# Nanobody side chains at the surface of YjcQ

The target was the YjcQ protein.

Target sequence: MRNKEKVLISMYKEYLKDDSNMQENINSEKLGIKQDEFFQALDRLQNEGLIDGIFITRGGINNSIIYAEARNAVVTRDGMDYIENKVGIEKTLDSKEKIKYLSKYLLSKTWDEVKDIGTTTMAKILKD

Starting nanobody, numbered sequentially along its chain: QVQLVESGGGLVQVGGSLRLSCVVSGSVSSINDIGWYRQAPGKRREMVADIDSDGNADYAGSVKGRFTISRDNAKKTSYLQMNNVKPEDTGVYYCRLFPRSGYWGQGTQVTVSS

Structure prediction before any mutation:
Amino acid sequence: MRNKEKVLISMYKEYLKDDSNMQENINSEKLGIKQDEFFQALDRLQNEGLIDGIFITRGGINNSIIYAEARNAVVTRDGMDYIENKVGIEKTLDSKEKIKYLSKYLLSKTWDEVKDIGTTTMAKILKD
Amino acid sequence: QVQLVESGGGLVQVGGSLRLSCVVSGSVSSINDIGWYRQAPGKRREMVADIDSDGNADYAGSVKGRFTISRDNAKKTSYLQMNNVKPEDTGVYYCRLFPRSGYWGQGTQVTVSS
Repeated sequence: MRNKEKVLISMYKEYLKDDSNMQENINSEKLGIKQDEFFQALDRLQNEGLIDGIFITRGGINNSIIYAEARNAVVTRDGMDYIENKVGIEKTLDSKEKIKYLSKYLLSKTWDEVKDIGTTTMAKILKD
Repeated sequence: QVQLVESGGGLVQVGGSLRLSCVVSGSVSSINDIGWYRQAPGKRREMVADIDSDGNADYAGSVKGRFTISRDNAKKTSYLQMNNVKPEDTGVYYCRLFPRSGYWGQGTQVTVSS
């Protein structure tokens, strides 16, 4: 699964919750993505018009992303459409049902990635 | 104005191969993701594969290991190589651009026969 997709699906799932908290639940640690890659994913999603409300701070010699804040982030209609079509979610489902499909999709993709790593790596992951 | 034209569909025997093409034409400042979707009669349109501007691909579980998506950015073209086709692969295949919601091609029919 591409980092931008993991971030976008997780944001959409969070958006659908009654007790939504983007800042607490949508971050590199919770998603298991390196921080620089997480910031790059947020920036890419916003530039692609799939999310909005990301505050990007750049700096240094390379004008690299120093920080990306998602506290006020939203998933756009285009972002919802992207995920709903990709996962195969019926648009008329209620939020709780959509969360179930999104959660199942994330789990199925994680399992496929673990299988692709190989047996030795798989056994190591399962022990930890 | 952006246009998407799918081609390469047709009749193919079970276990056979087919290669679909999607050509993007018109005024396009950027193309991020190109996706392939299919629709069988009586079913909703479903994702088959997509590929981002970096060439990273993702696949539906039902086609993983059998289909390969690729793109040629210079030609603004995506290819879907369909190998070891099954009867359930029958349907109209569409390509789609992201983030430009609502940009679909006319589709190309794939029919898998025994």

Structures and outcomes alike were computed, not measured, with the effect of each substitution inferred from how a model rated the predicted interface.

## CDR1 and CDR3

The first design carried D33N+R96H+F98V+P99S. Binder D33 had formed salt bridges with target R2 and K4 and a hydrogen bond with Y82, close to the acidic E5 and E48. Binder R96 had paired with target D81, while F98 and P99 rested against target Y82 and E48, respectively.

With these substitutions in place, the binder was predicted to outperform the start, and all four were carried forward. N33 hydrogen-bonded to target K4 and E5, V98 still met Y82, and H96 and S99 made only faint contact. Removing a charge beside two glutamates may have helped, but no single substitution could be credited.

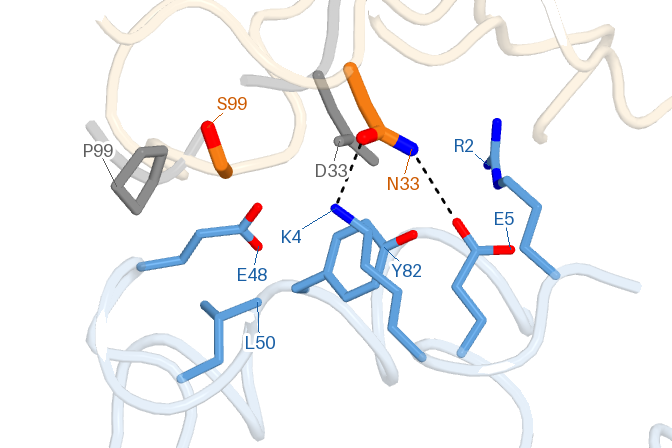
D33N and P99S near target R2, K4, E5, E48, L50 and Y82, with old side chains gray, new ones orange and target residues blue. Each close-up shows one of several predicted models, with close polar atoms joined by dashes; the text follows the consensus of the predictions, so the two can differ.

## The surface around target R2 and K4

Next came N56D in CDR2, where the asparagine had a hydrogen bond to target R2 involving the backbone. The model predicted a gain in affinity over the best design so far, and D56 was retained. It preserved that bond, lay against R2 and added a salt bridge to it. Aspartate is nearly the same shape as asparagine, so the benefit probably came from placing a negative charge beside the arginine.

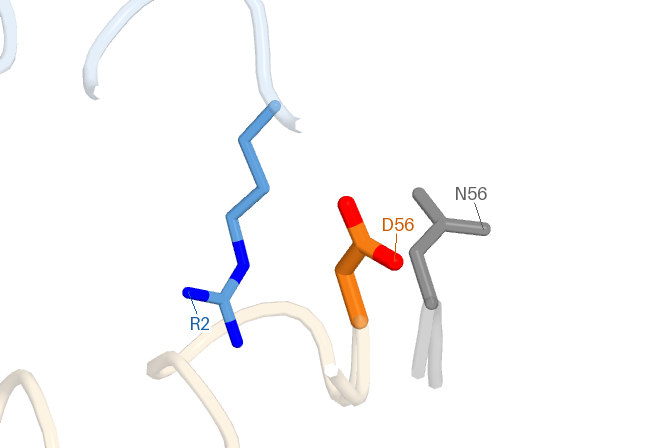
N56D beside target R2.

D52S+A57Y+S101G followed. Binder D52 had formed salt bridges with target R2, K4 and R44, whereas A57 only brushed target R2 and S101 grazed target D78. This variant was expected to bind worse and was dropped. S52 made none of the three salt bridges, Y57 remained marginal, and G101 gained a backbone hydrogen bond to D78. Losing an acid among three basic residues was the likeliest cause, although it was not tested alone.

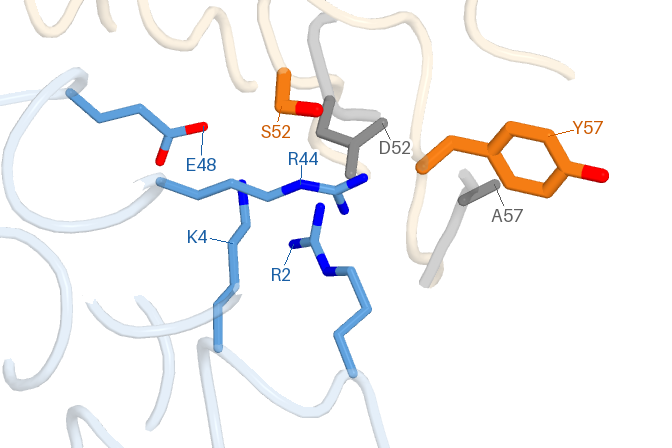
D52S and A57Y with target R2, K4, R44 and E48.

N33D restored the original aspartate in place of an asparagine that hydrogen-bonded to target K4. The binder was predicted to grip the target about as well as the best design so far, and N33 stayed. D33 formed a salt bridge with K4 but also sat near target E5 and E48, so attraction and repulsion may have cancelled. This also cast doubt on D33N as the source of the first design's gain.

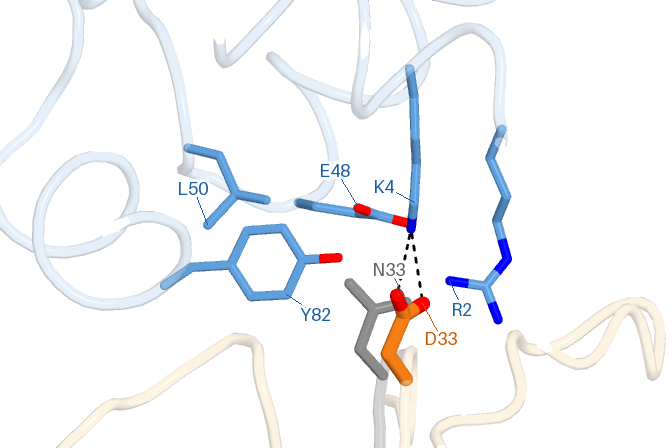
N33D among target R2, K4, E48, L50 and Y82.

The next design combined D50Y+I51V+D52S+S99R. Binder D50 had made salt bridges with target R2 and K86 and a hydrogen bond with Y82, while D52 engaged target R2, K4 and R44. I51 had only skimmed target R2, and S99 target E48 and D78.

In the prediction, this binder fell far short of the best design so far and was discarded. The model could not place it reliably, so no new contacts could be read. Removing two acids from a basic patch was a plausible explanation.

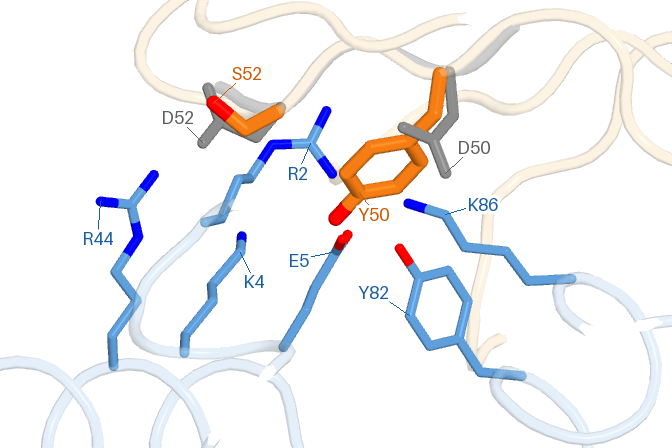
D50Y and D52S laid onto the earlier design's pose, with target R2, K4, E5, R44, Y82 and K86.

I51Q+V98R replaced an isoleucine at the fringe of target R2 and a valine resting on target Y82. A large loss in affinity was predicted, with no dependable binding pose, and neither substitution was kept. Arginine may have been a poor match for the aromatic contact at 98. Alternatively, glutamine may have disturbed CDR2, since the residue at 51 usually points into a nanobody's core.

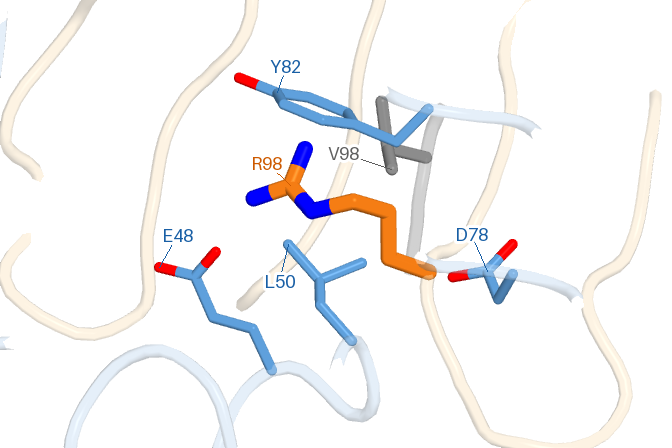
V98R near target E48, L50, D78 and Y82.

I51Y+A57R changed two binder residues that had each made only glancing contact with target R2. This variant was also dropped, as it was predicted to bind far worse and had no trustworthy pose. Such faint original contacts did not explain the loss. Tyrosine might have crowded the fold, or the new arginine might have repelled R2.

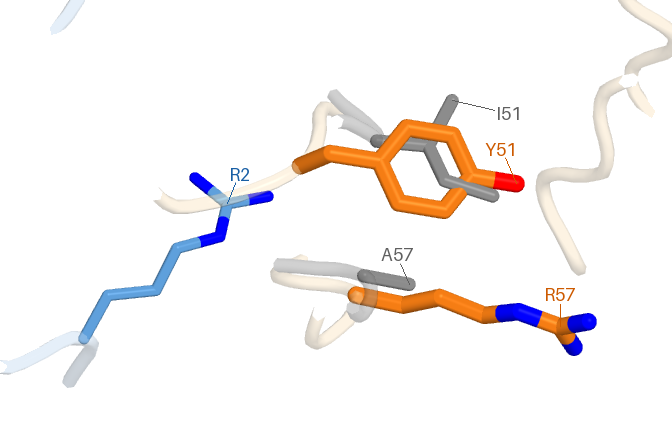
I51Y and A57R laid onto the earlier design's pose beside target R2.

D50Y was then made alone, replacing the aspartate that linked target R2, Y82 and K86. The modelled grip was far worse than that of the best design so far, again without a reliable pose, and D50 stayed. This substitution by itself was thus enough for a loss like that of the earlier combination containing it. Tyrosine could not form the salt bridges, and its ring may not have fitted.

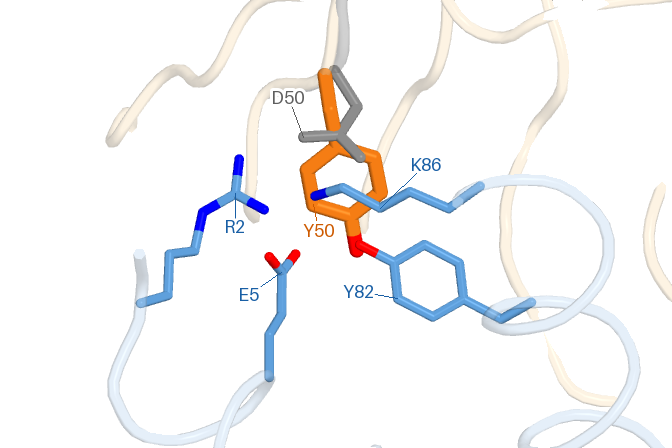
D50Y laid onto the earlier design's pose among target R2, E5, Y82 and K86.

## Contacts around target N47, E48 and Y82

H96K+V98F altered CDR3, where H96 had only grazed target N85 and V98 lay against target Y82. The binder was predicted to outperform the best design so far, and both substitutions were carried forward. K96 formed a salt bridge with target D78, and the restored F98 reached across target E48, L50 and Y82. A matched charge and broader nonpolar contact could each have contributed, outweighing the loss of binder N33's hydrogen bond to target K4.

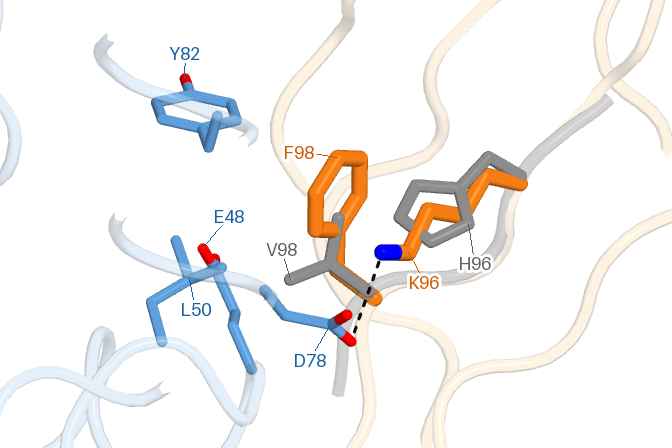
H96K and V98F with target E48, L50, D78 and Y82, the old binder laid onto the new pose.

I31P+I51V+D52E came next. Binder I31 had no consistent target contact, I51 was at the edge of target R2, and D52 paired with target R2, K4 and R44. A gain in affinity was predicted, and this became the best design so far.

P31 settled against target N47, while V51 remained peripheral. The longer E52 kept all three salt bridges and now lay against K4 as well as R2. Either added contact might have helped. V51 was at least tolerated here, in keeping with a preference for a modest hydrophobic side chain.

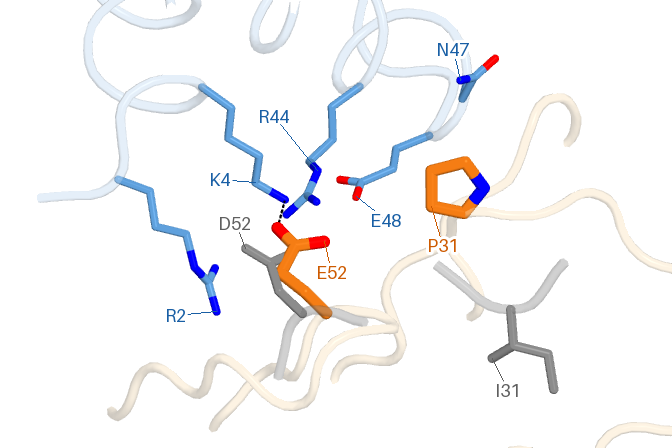
I31P and D52E with target R2, K4, R44, N47 and E48.

E52D+R100S shortened that glutamate and replaced an arginine that hydrogen-bonded to target N47, including backbone to backbone. The variant was predicted to bind far worse and was set aside. The pose shifted, D52 kept only its salt bridge to target K4, and S100 lay by target D78 and N85. Binder K96 also lost its pairing with D78. Because aspartate at 52 had served in earlier designs, losing the N47 anchor may have mattered, but the two effects were not separated.

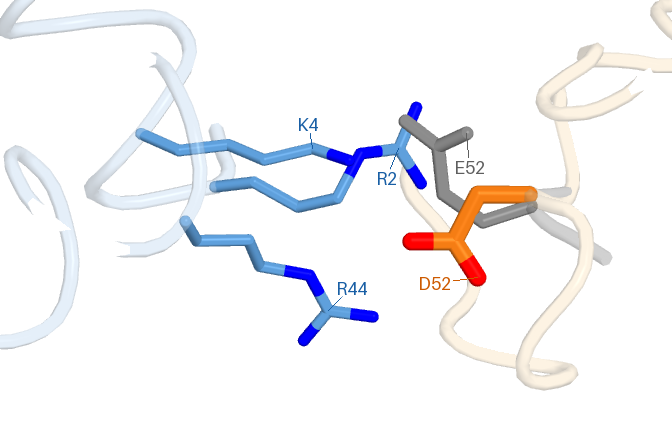
E52D with target R2, K4 and R44, the old binder laid onto the new pose.

## Positions along the three loops

N33Y replaced a CDR1 asparagine that by now rested against target E48. The predicted grip was far worse, the model found no convincing pose, and the substitution was rejected. Since asparagine and aspartate had performed alike, this position seemed more sensitive to bulk than to charge.

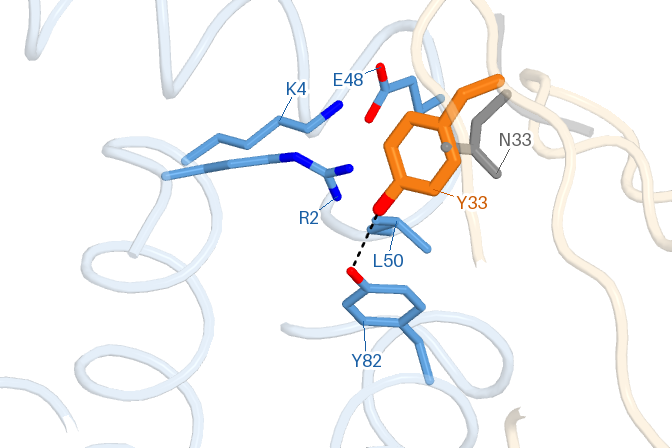
N33Y near target R2, K4, E48, L50 and Y82.

D50T returned to the CDR2 aspartate that held target R2, Y82 and K86. The binder was predicted to underperform the best design so far, so D50 was kept. T50 made only slight contact with Y82, the pose shifted, and binder E52 lost its salt bridge to R2. As both a small and a large neutral replacement fared worse, the carboxylate itself probably mattered.

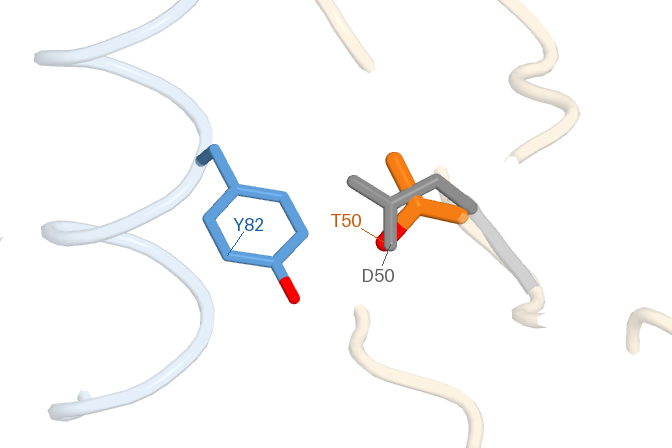
D50T beside target Y82, the old binder laid onto the new pose.

S29N+S99G changed a CDR1 serine that brushed target N47 and a CDR3 serine whose backbone hydrogen-bonded to that of target G49. A loss in affinity was predicted, and both serines stayed. N29 had no steady contact, G99 bonded to the backbone of target E48 instead, and binder D50 lost its salt bridge to target K86. Glycine's flexibility may have loosened the loop, though N29 could also have contributed.

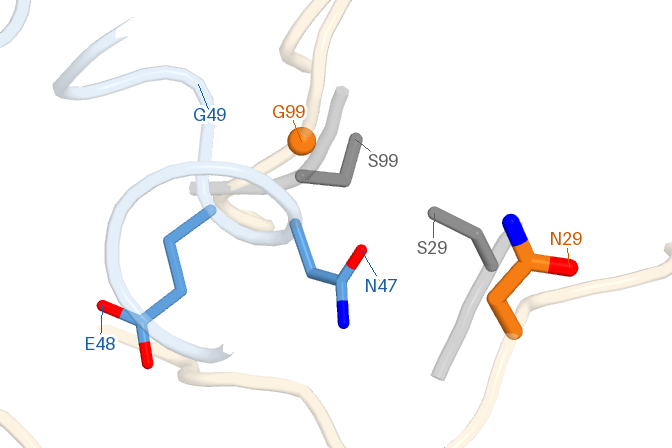
S29N and S99G with target N47, E48 and G49.

S99Y replaced the same serine, with its backbone bond to target G49. The variant showed no predicted gain or loss and was not adopted. Y99 only skirted target N47 and E48, while binder P31 gained contact with target R44. The position apparently had room for a ring but little use for one.

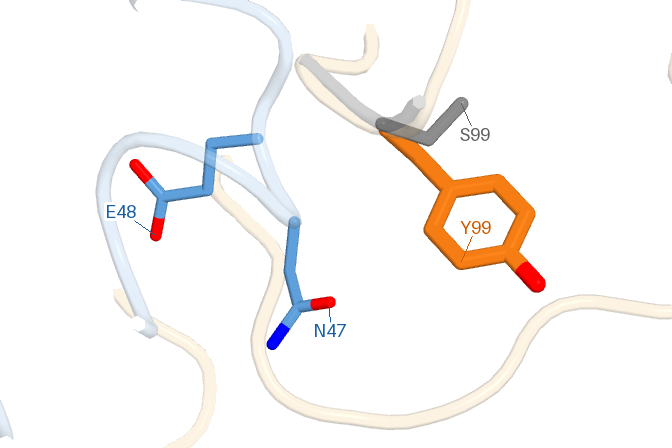
S99Y near target N47 and E48.

## What YjcQ wants from a binder

The best design overall was the one that introduced I31P+I51V+D52E, and it differed from the start by I31P+D33N+I51V+D52E+N56D+R96K+P99S. Its interface was modelled with confidence, and it was predicted to bind far better than the starting nanobody.

Final sequence: QVQLVESGGGLVQVGGSLRLSCVVSGSVSSPNNIGWYRQAPGKRREMVADVESDGDADYAGSVKGRFTISRDNAKKTSYLQMNNVKPEDTGVYYCKLFSRSGYWGQGTQVTVSS

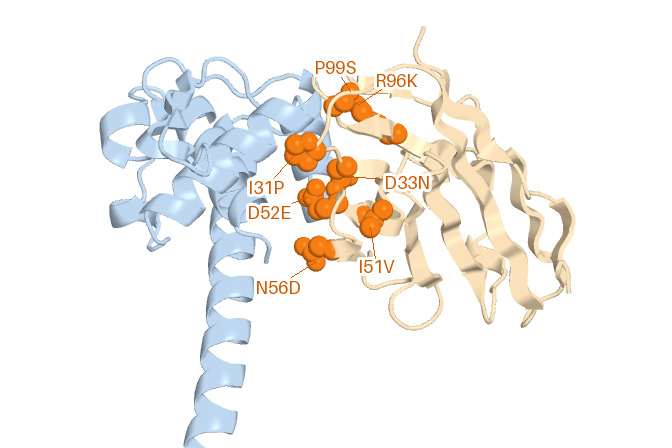
The final complex, with the target pale blue, the binder pale orange and side chains that differ from the start as orange spheres.

Above all, the predictions favored an acidic CDR2 facing the target's basic residues. Binder D50 bridged target R2 and K86, E52 reached R2, K4 and R44, and D56 added another pairing with R2. Single substitutions supported the acids at 50 and 56 most directly. Binder D54 and D58 paired with target R44 and K86, respectively, but were never varied.

Elsewhere, on evidence from combined substitutions, the predictions favored lysine at 96 opposite target D78, phenylalanine at 98 over target E48, L50 and Y82, and P31 and R100 against target N47. Binder position 33 suited a small polar residue and 51 a modest hydrophobic one, while 99 accepted serine or tyrosine.

The predictions argued against neutralizing binder position 50 or putting a bulky ring at 33. Less certainly, they also disfavored serine at 52 or 100, glycine at 99, glutamine or tyrosine at 51, and arginine at 57 or 98.